# Designing a minibinder against a methyltransferase surface with a charged loop and a hydrophobic strand

## The target site and the starting design

A single phenylalanine sets this site apart. It lies in a target loop otherwise dominated by charge, with two arginines and a glycine just before it and an aspartate just after. The target was a methylated-DNA–protein-cysteine methyltransferase from Campylobacterales, a member of a family that repairs alkylated DNA by transferring the alkyl group to one of its own cysteines.

Target sequence: MEEVFCGVLESLLGKLKICATKEVILCVDFLENNTKIEIRENSLVIECKKQLKEYFLKERRGFDLPLRICGSEFEKVVYGELLKIPYGEVRTYKQIAQNINKSKACRAVGNANSKNKLAILVPCHRVVAKSGIGGYNGGIDKKIKLLELEKGLA

The phenylalanine is Phe63, flanked by Arg60, Arg61, Gly62 and Asp64. The chain then runs into a strand, Leu65 to Ile69, that is largely hydrophobic but includes Arg68. Leu83 and Lys76 lie on nearby helices, and Glu23 and Val24 form a separate loop patch.

The binder was a 65-residue minibinder with two helices and a two-stranded sheet between them.

Starting binder sequence: MSELERFLEALRRALEEALRENPNAERIIVGFQIGDELIVFRFRIKSGKDIDRGIERIRRFLESR

Co-folded model of the target and the binder:
Amino acid sequence: MEEVFCGVLESLLGKLKICATKEVILCVDFLENNTKIEIRENSLVIECKKQLKEYFLKERRGFDLPLRICGSEFEKVVYGELLKIPYGEVRTYKQIAQNINKSKACRAVGNANSKNKLAILVPCHRVVAKSGIGGYNGGIDKKIKLLELEKGLA
Amino acid sequence: MSELERFLEALRRALEEALRENPNAERIIVGFQIGDELIVFRFRIKSGKDIDRGIERIRRFLESR
């Protein structure tokens, strides 16, 4: 059984739970304000919090952290493609589906995004619908704030 | 030299060549499929020091297995 360490980061999006093993980040999740979790941080949780703080302060545009990515083979391919989207840029669900050679899989890309365990670090917020912003775990207002943060860096 | 050390040296050389051939690259992603898990290391690749840090993180992960 592997040991899991967790911490909480306060942000403009509310509370973020960060969990890691000794070697990899396991999750970044949005928490309700009244949710209590057991805090037990290691150096990797602390580093992840530091990089996320820098990101929210517009001092960091990319993350240098080891991630554990879980999911089906299709989901892992989607997440790999998301990691290629540069800070401040967006892609449509159709573009992601086309880039992974599954051009008819737009809904499946959206479903994979909804299962993303690594909010912000795997940037599913950078994927939008052609007709609008699209959905987001934790609510569309958080997606708007993240996109505004990344566009407002001028 | 151990097999791990030979692997890491080969990876270092590959990363150094990639940096030379792609000077505009800012970060690199190295993925390891271990059973059902995909472990991804994402790190800056603007200098040899960045590569050294990435390699050391990968070494520690592989040695912990």
């Amino acid at each position: 059984m592997e040991e899991v360490f967790c911490g909480v980061l306060e942000s403009l999006l509310g509370k973020l739970k960060i969990c890691a093993t000794k070697e990899v980040i396991l999750c970044v999740d949005f928490l309700e304000n009244n949710t209590k979790i057991e805090i037990r941080e290691n150096s990797l949780v602390i580093e992840c919090k530091k990089q996320l703080k820098e990101y929210f302060l517009k001092e960091r545009r990319g993350f240098d952290l080891p991630l554990r990515i879980c999911g089906s083979e299709f989901e892992k391919v989607v997440y790999g493609e998301l990691l290629k989207i540069p800070y401040g840029e967006v892609r449509t669900y159709k573009q992601i589906a086309q880039n992974i050679n599954k051009s008819k899989a737009c809904r499946a890309v959206g479903n994979a995004n909804s299962k993303n365990k690594l909010a912000i670090l795997v940037p599913c917020h950078r994927v939008v619908a052609k007709s609008g912003i699209g959905g987001y775990n934790g609510g569309i207002d958080k997606k708007i704030k993240l996109l505004e943060l990344e566009k407002g860096l001028a | 030299m151990s097999e791990l050390e030979r692997f890491l040296e080969a990876l270092r050389r590959a990363l150094e060549e990639a940096l030379r051939e792609n000077p505009n690259a800012e970060r690199i992603i190295v993925g390891f499929q271990i059973g059902d898990e995909l472990i991804v290391f994402r790190f800056r690749i603007k200098s040899g020091k960045d590569i050294d840090r990435g390699i050391e993180r990968i070494r520690r992960f592989l040695e912990s297995r």

Both structures and outcomes were computed, not measured: each variant was judged on its modelled complex with the target and on how favorable that interface looked. Whether any of these designs really binds is unknown. The starting design had no confidently predicted placement on the target. Each variant below was built on the running best and compared with it.

## Valine in place of Leu38, asparagine in place of Arg57, tyrosine in place of Phe61

The change was valine in place of Leu38 on strand 2, with asparagine in place of Arg57 and tyrosine in place of Phe61 on helix 2. The predicted effect on the binder's hold was looser, and the starting design stayed the running best. Neither design had a trustworthy placement, so no contact could be assigned to these residues before or after. The result has no structural explanation, and the three swaps cannot be separated.

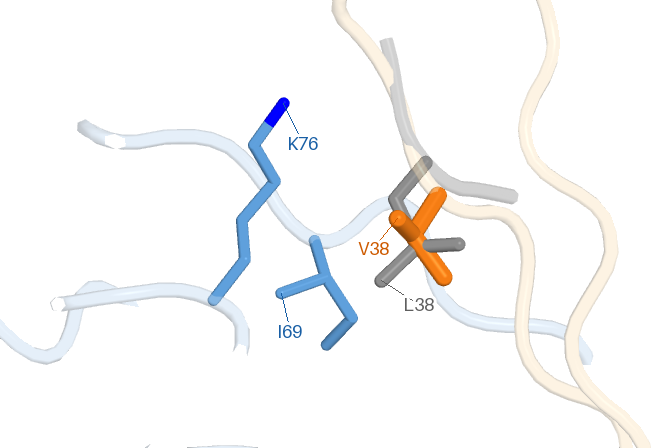
Valine in place of binder Leu38, with target residues Ile69 and Lys76; the old side chain is gray, the new one orange and the target blue. Throughout, dashed lines are the polar contacts of just the one model drawn; the text counts only contacts that most of the models share.

## Leucine in place of Arg57

In summary, leucine in place of Arg57 on helix 2 was a neutral change by prediction, and it was not carried forward. The swap traded a long, positively charged side chain for a shorter hydrophobic one. As the placement remained uncertain with either residue, the contacts could not show what that trade meant at the interface.

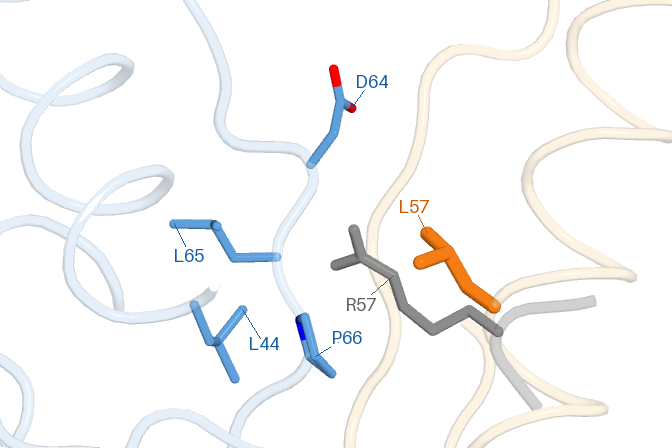
Leucine in place of binder Arg57, with target residues Leu44, Asp64, Leu65 and Pro66.

## Leucine in place of Arg42

Per the predictions, leucine in place of Arg42 on strand 2 appeared to boost binding by a large margin, and the variant became the running best. The model now had a confident placement. The binder's Leu42 packed against the target's Phe63 and Leu67, while its backbone hydrogen-bonded with the backbone of Leu65. An uncharged, hydrophobic side chain probably suits these two hydrophobic neighbors better than arginine did, although the earlier arginine had no reliable contacts for comparison.

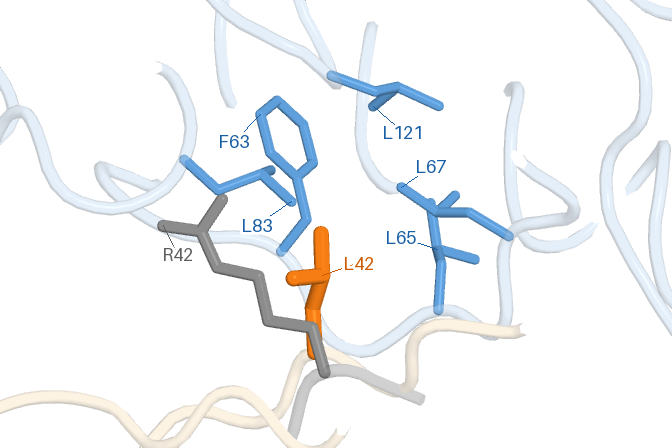
Leucine in place of binder Arg42, with target residues Phe63, Leu65, Leu67, Leu83 and Leu121.

## Arginine in place of Glu17, proline in place of Ile29, glutamate in place of Lys49

The next variant combined arginine in place of Glu17 on helix 1, proline in place of Ile29 on strand 1 and glutamate in place of Lys49 on helix 2. Together they were predicted to hurt binding, and the running best was unchanged. Positions 17 and 49 had no lasting target contact with either residue. Ile29 had packed against the target's Leu83, which Pro29 only grazed. Elsewhere, the binder's Arg44 lost its backbone hydrogen bond and salt bridge to Asp64, while Arg57 exchanged a hydrogen bond to that residue's backbone for a salt bridge. Weaker hydrophobic packing at Leu83 may have contributed.

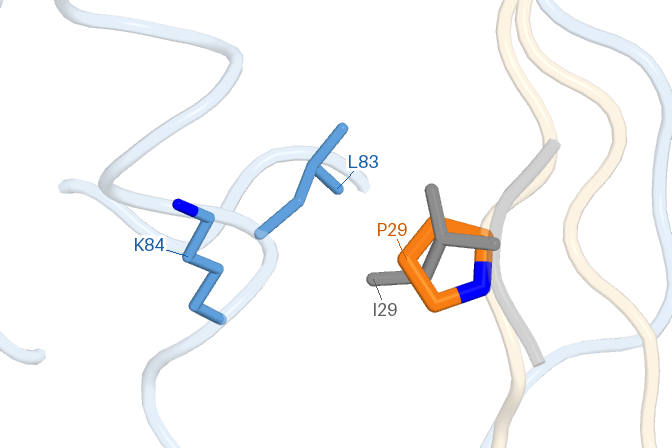
Proline in place of binder Ile29, with target residues Leu83 and Lys84.

## Threonine in place of Ile29, glutamine in place of Leu38, tyrosine in place of Phe61

The change was threonine in place of Ile29 on strand 1, glutamine in place of Leu38 on strand 2 and tyrosine in place of Phe61 on helix 2. The predicted hold was much looser, so none was kept. Thr29 lost the packing on the target's Leu83, as did the unchanged Val40. Gln38 kept its backbone pairing with Ile69 and its packing there, but no longer packed against Lys76. Tyr61 still packed on Glu23 and Val24. The more polar side chains at 29 and 38 probably suited their hydrophobic neighbors less well, though the swaps were not tested apart.

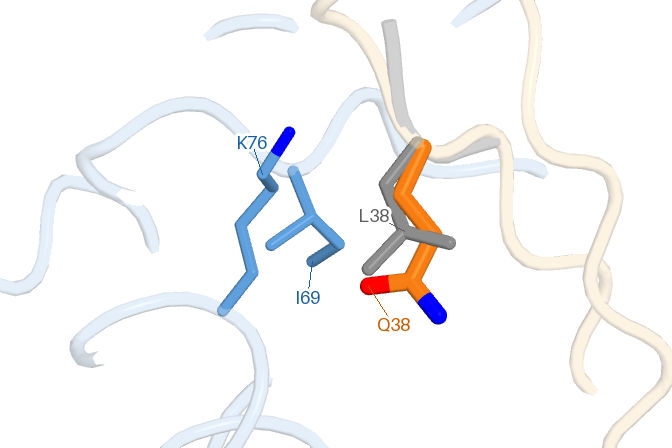
Glutamine in place of binder Leu38, with target residues Ile69 and Lys76.

## Tyrosine in place of Asp36, tyrosine in place of Val40, lysine in place of Ser64

In summary, tyrosine in place of Asp36 in a loop, tyrosine in place of Val40 on strand 2 and lysine in place of Ser64 on helix 2 made a predicted neutral change. The running best stood. Residue 36 kept its backbone hydrogen bond to the target's Lys76. Tyr40 kept its pairing with Leu67 and its packing on Ile69 and Leu83, adding Gly80. Lys64 replaced serine's hydrogen bond to Glu23 with a salt bridge, as its positive charge allows. The preserved contacts fit the flat result.

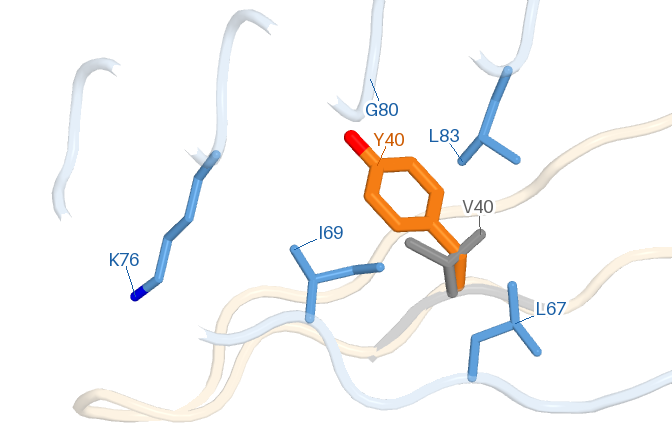
Tyrosine in place of binder Val40, with target residues Leu67, Ile69, Lys76, Gly80 and Leu83.

## Glutamate in place of Leu42, glutamate in place of Arg57, lysine in place of Ser64

Per the predictions, glutamate in place of Leu42, glutamate in place of Arg57 and lysine in place of Ser64 appeared together to compromise binding severely, and they were dropped. The confident placement disappeared. Beforehand, Leu42 had packed on the target's Phe63 and Leu67, Arg57 had packed on Asp64 and hydrogen-bonded to its backbone, and Ser64 had hydrogen-bonded to Glu23. A likely factor is negative charge placed against hydrophobic residues at 42 and beside Asp64 at 57, but the model cannot divide the loss.

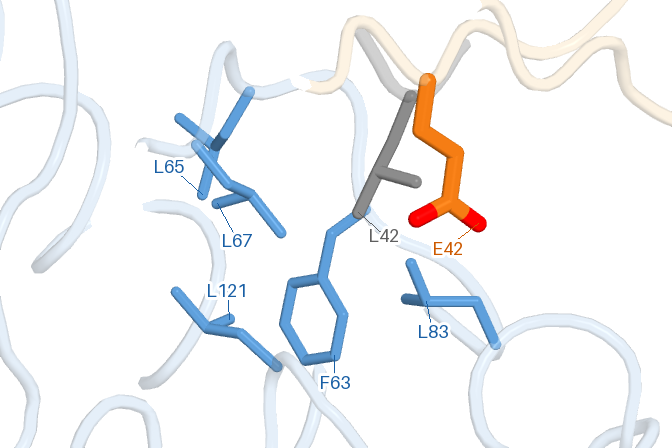
Glutamate in place of binder Leu42, with target residues Phe63, Leu65, Leu67, Leu83 and Leu121.

## Tyrosine in place of Arg27, leucine in place of Ile29, isoleucine in place of Glu37

This variant carried tyrosine in place of Arg27 and leucine in place of Ile29 on strand 1, plus isoleucine in place of Glu37 on strand 2. It was predicted to hurt binding badly, and the running best remained. Arg27 had hydrogen-bonded to the backbones of the target's Leu83 and Lys84; Tyr27 turned to Gly62 instead. Leu29 still packed on Leu83. Ile37 touched Arg68 but, being uncharged, could not keep glutamate's salt bridge. Arg44 also lost its contacts with Gly62 and Asp64, while Arg57 gained a salt bridge with Asp64. The lost polar contacts may explain part of the drop.

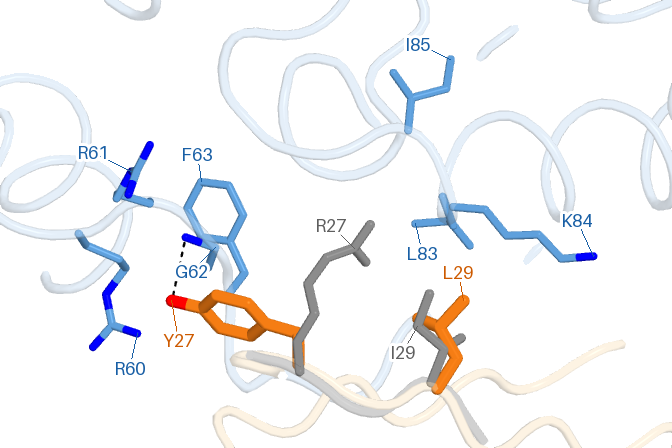
Tyrosine in place of binder Arg27 and leucine in place of Ile29, with target residues Arg60 to Phe63 and Leu83 to Ile85.

## Proline in place of Ile29

The change was proline in place of Ile29 on strand 1, this time alone. The predicted hold was looser, and isoleucine was retained. Packing on the target's Leu83 was lost, and Arg44 gave up its contacts with Gly62 and Asp64. New contacts did not make up the difference: Glu26 packed on Arg61 and Arg53 formed a salt bridge with Asp64, but Arg27 came near the like-charged Arg126. The lost hydrophobic contact at Leu83 is a plausible cause in this sequence background.

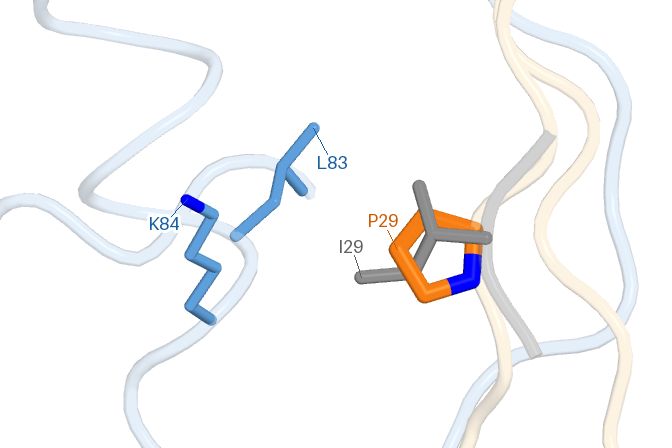
Proline in place of binder Ile29, with target residues Leu83 and Lys84.

## Tryptophan in place of Arg27, leucine in place of Phe41, isoleucine in place of Ser64

In summary, tryptophan in place of Arg27 on strand 1, leucine in place of Phe41 on strand 2 and isoleucine in place of Ser64 on helix 2 amounted to a large predicted setback. None was carried forward. The variant had no dependable placement, so its new contacts are unknown. The running best had used Arg27 to hydrogen-bond to the backbones of the target's Leu83 and Lys84, Phe41 to pack on Pro66, and Ser64 to hydrogen-bond to Glu23. Tryptophan lacks arginine's charge and isoleucine cannot replace serine's polar contact, which may have contributed.

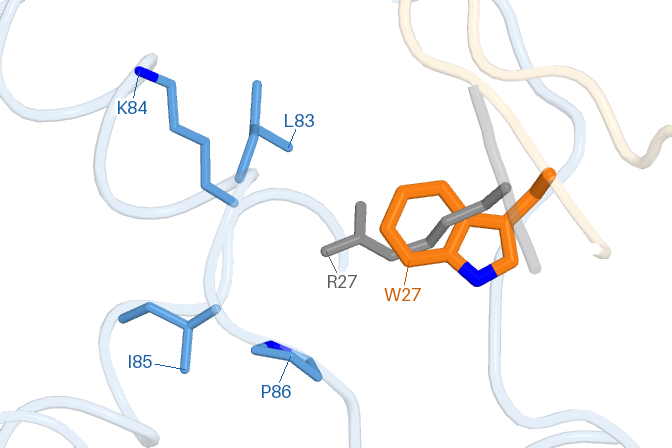
Tryptophan in place of binder Arg27, with target residues Leu83, Lys84, Ile85 and Pro86.

## Methionine in place of Leu4

Per the predictions, methionine in place of Leu4 on helix 1 appeared to be neutral, and leucine stayed. Neither side chain held a lasting contact with the target. The one listed difference was remote from the swap: the binder's Ser64 now packed on Glu23. Exchanging one hydrophobic residue for another away from the interface probably mattered little.

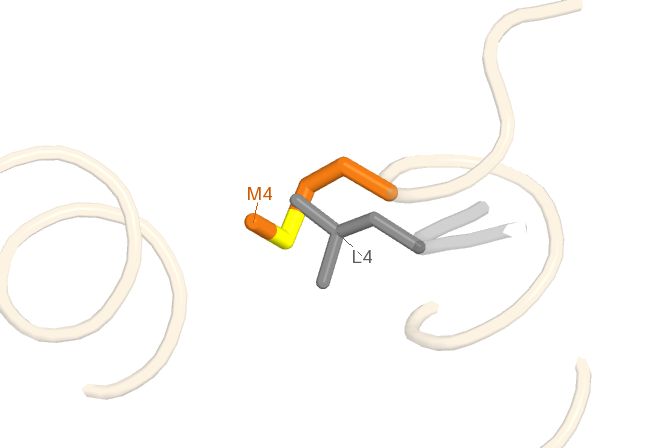
Methionine in place of binder Leu4, with no target residue close enough to be drawn.

## Serine in place of Arg27, proline in place of Ile29, aspartate in place of Glu37

Serine in place of Arg27 and proline in place of Ile29 on strand 1 were combined with aspartate in place of Glu37 on strand 2. The set was predicted to help binding plainly, and all three swaps entered the running best. Ser27 packed on the target's Gly62 and hydrogen-bonded to the backbone of Phe63, replacing arginine's bonds near Leu83. Pro29 now packed on Leu83, unlike in the earlier proline variants. Asp37 kept the salt bridge with Arg68 and packed on it. Glu26 gained packing on Arg61, while Arg44 lost contacts with Gly62 and Asp64. The small, polar serine probably fitted the loop, but credit belongs to the set.

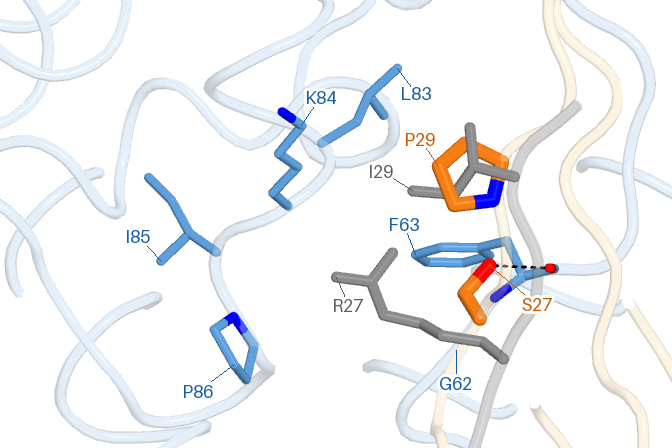
Serine in place of binder Arg27 and proline in place of Ile29, with target residues Gly62, Phe63 and Leu83 to Pro86.

## Arginine in place of Glu16, proline in place of Gly31, valine in place of Phe43

The change was arginine in place of Glu16 on helix 1, proline in place of Gly31 on strand 1 and valine in place of Phe43 on strand 2. The predicted hold was much tighter, and all three were carried forward. Their own contacts do not explain why. Positions 16 and 31 had no lasting target contact, and Val43 brushed Phe63 and Asp64 as lightly as phenylalanine had. The gains lay elsewhere, around the target's Asp64: Arg44 packed on it while losing a backbone hydrogen bond, Arg53 formed a salt bridge, and Arg57 hydrogen-bonded to its backbone.

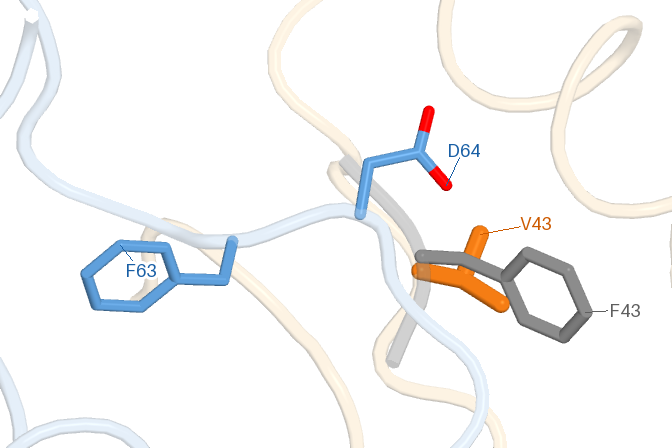
Valine in place of binder Phe43, with target residues Phe63 and Asp64.

## Serine in place of Asn24

In summary, serine in place of Asn24, in the loop before strand 1, was a predicted neutral change, and asparagine was kept. Neither residue held a lasting contact with the target. One small polar side chain replaced another outside the main interface, which probably accounts for the flat result.

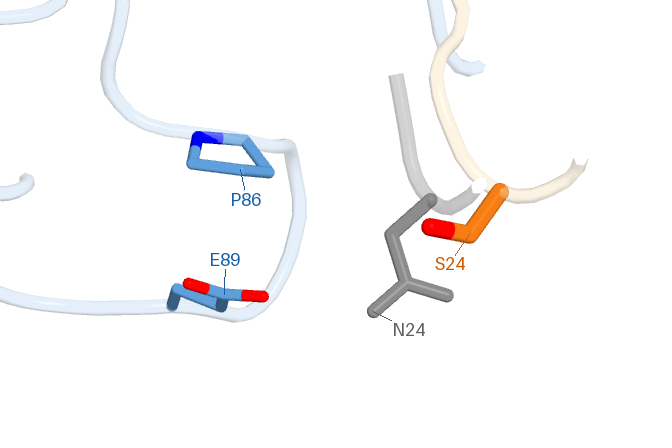
Serine in place of binder Asn24, with target residues Pro86 and Glu89.

## Phenylalanine in place of Leu42, methionine in place of Arg44, histidine in place of Phe61

Per the predictions, phenylalanine in place of Leu42, methionine in place of Arg44 and histidine in place of Phe61 appeared together to compromise binding severely. The running best stood. Phe42 packed on the target's Phe63, Leu67 and Leu83, but the backbone pairing with Leu65 was lost. Met44 kept only the packing on Asp64, and His61 added a hydrogen bond to Glu23. Ser27 lost its contacts with Gly62 and Phe63, and Arg53 its salt bridge with Asp64. The larger ring at 42 may have disturbed the fit, but the swaps were not isolated.

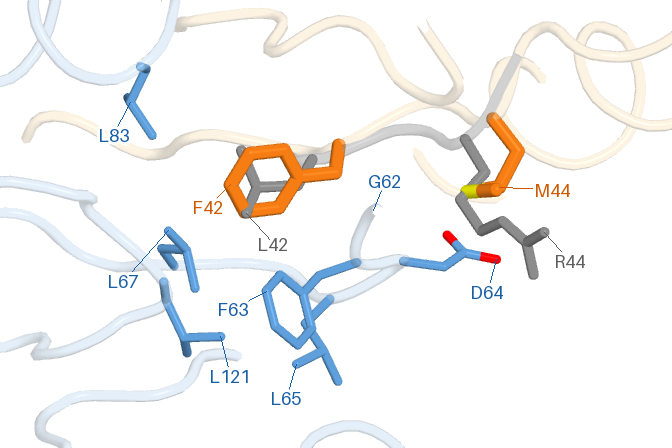
Phenylalanine in place of binder Leu42 and methionine in place of Arg44, with target residues Gly62 to Leu65, Leu67, Leu83 and Leu121.

## Glutamine in place of Leu42, glutamate in place of Arg44, glutamine in place of Arg65

This variant placed glutamine at Leu42 and glutamate at Arg44 on strand 2, and glutamine at Arg65 near the C-terminus. It was predicted to hurt binding, so all three were rejected. Gln42 kept leucine's contacts and added Leu83 and a hydrogen bond to the backbone of Leu121. Glu44 gained a salt bridge with the target's Arg60 but sat near the like-charged Asp64. Gln65 kept a hydrogen bond to Glu23 in place of arginine's salt bridge. Polarity at 42 and the altered charges are possible costs; the contacts do not settle which dominated.

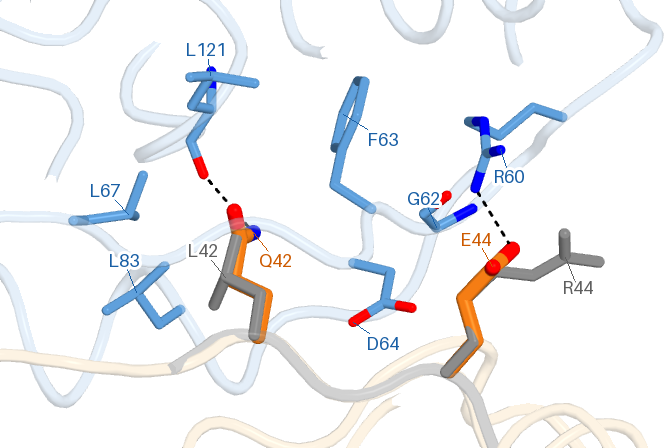
Glutamine in place of binder Leu42 and glutamate in place of Arg44, with target residues Arg60, Gly62 to Asp64, Leu67, Leu83 and Leu121.

## Lysine in place of Asp37

The change was lysine in place of Asp37 on strand 2. The predicted hold was neither tighter nor looser, and aspartate remained. Lys37 lost the salt bridge with the target's Arg68 and sat close to that like charge, though it still packed there. It gained a salt bridge with Glu2, while the neighboring Asp36 lost its backbone hydrogen bond to Lys76. The new opposite-charge pairing may have offset the losses.

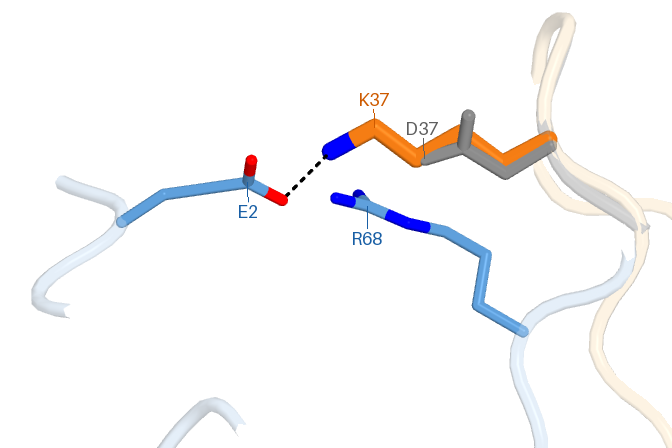
Lysine in place of binder Asp37, with target residues Glu2 and Arg68.

## Proline in place of Glu26, proline in place of Asp37, tyrosine in place of Leu42

In summary, proline in place of Glu26 in a loop, with proline in place of Asp37 and tyrosine in place of Leu42 on strand 2, was a large predicted setback. The running best was left intact. Pro26 packed on the target's Arg61 and added Gly62. Pro37 lost the salt bridge with Arg68. Tyr42 kept leucine's contacts and gained Leu83 and the backbone of Leu121. These contacts do not explain so large a drop, particularly since lysine at 37 had lost the same salt bridge without a predicted cost.

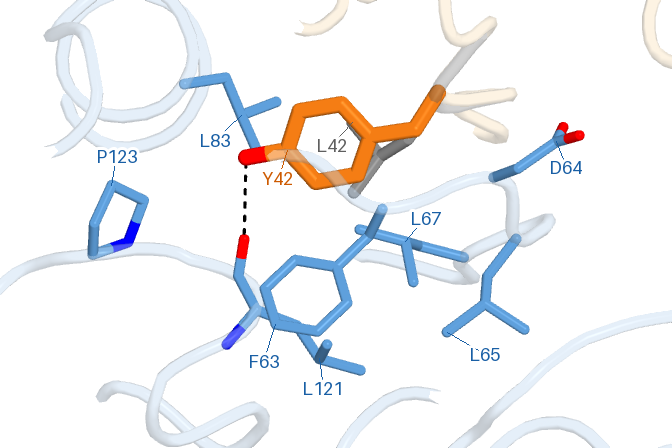
Tyrosine in place of binder Leu42, with target residues Phe63 to Leu65, Leu67, Leu83, Leu121 and Pro123.

## The overall best design

The overall best was the variant that added Arg16, Pro31 and Val43 to a binder already carrying Leu42, Ser27, Pro29 and Asp37. It was predicted to be far better than the starting design, with a confidently modelled interface.

Final binder sequence: MSELERFLEALRRALREALRENPNAESIPVPFQIGDDLIVFLVRIKSGKDIDRGIERIRRFLESR

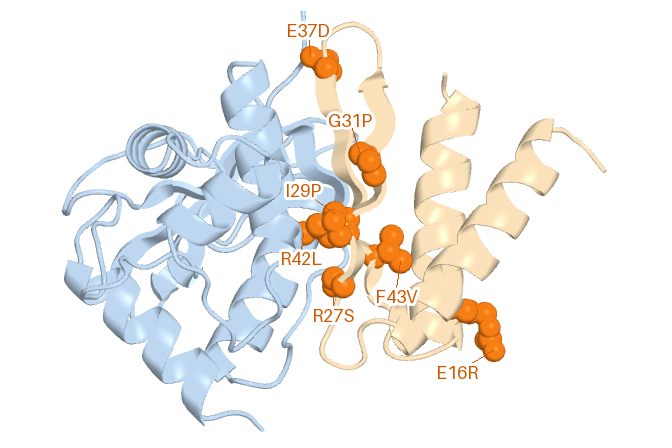
The whole final complex, with the target pale blue, the binder pale orange and the side chains that differ from the start shown as orange spheres.

## What this target wants from a binder

The predictions favor a strand lying along the target's Leu65–Ile69 segment, with the binder's residues 38, 40 and 42 pairing through their backbones. Position 42 carries the clearest lesson: leucine alone greatly improved on arginine, and sets containing glutamate, glutamine, phenylalanine or tyrosine there all fared worse. A medium-sized hydrophobic side chain facing Phe63 and Leu67 is favored, and extra contacts from a larger or polar one are no guarantee of a gain.

Around that strand, Leu38 packs on Ile69 and Lys76, and Phe41 on Pro66. Keeping both is reasonable, though their replacements were tested only in groups. Val40 appears more tolerant, since tyrosine there was part of a neutral set.

Near the charged loop, arginines at 44, 53 and 57 suit Asp64. Glutamate at 44 or 57 appeared only in losing sets, so negative charge there is best avoided, with some doubt. At position 27, serine belonged to an improving set, while tyrosine and tryptophan belonged to sets that fell far. Position 29 depends on context: proline lost ground alone but worked alongside Ser27 and Asp37. Position 37 can hold aspartate or lysine with little predicted difference.

At the Glu23 patch, Phe61 offers packing, Ser64 a hydrogen bond and Arg65 a salt bridge. Lysine at 64 was tolerated in one set, so the serine is not clearly essential. Finally, Arg16, Pro31 and Val43 are worth keeping together: their joint benefit was large, but neither its source nor each one's share is known.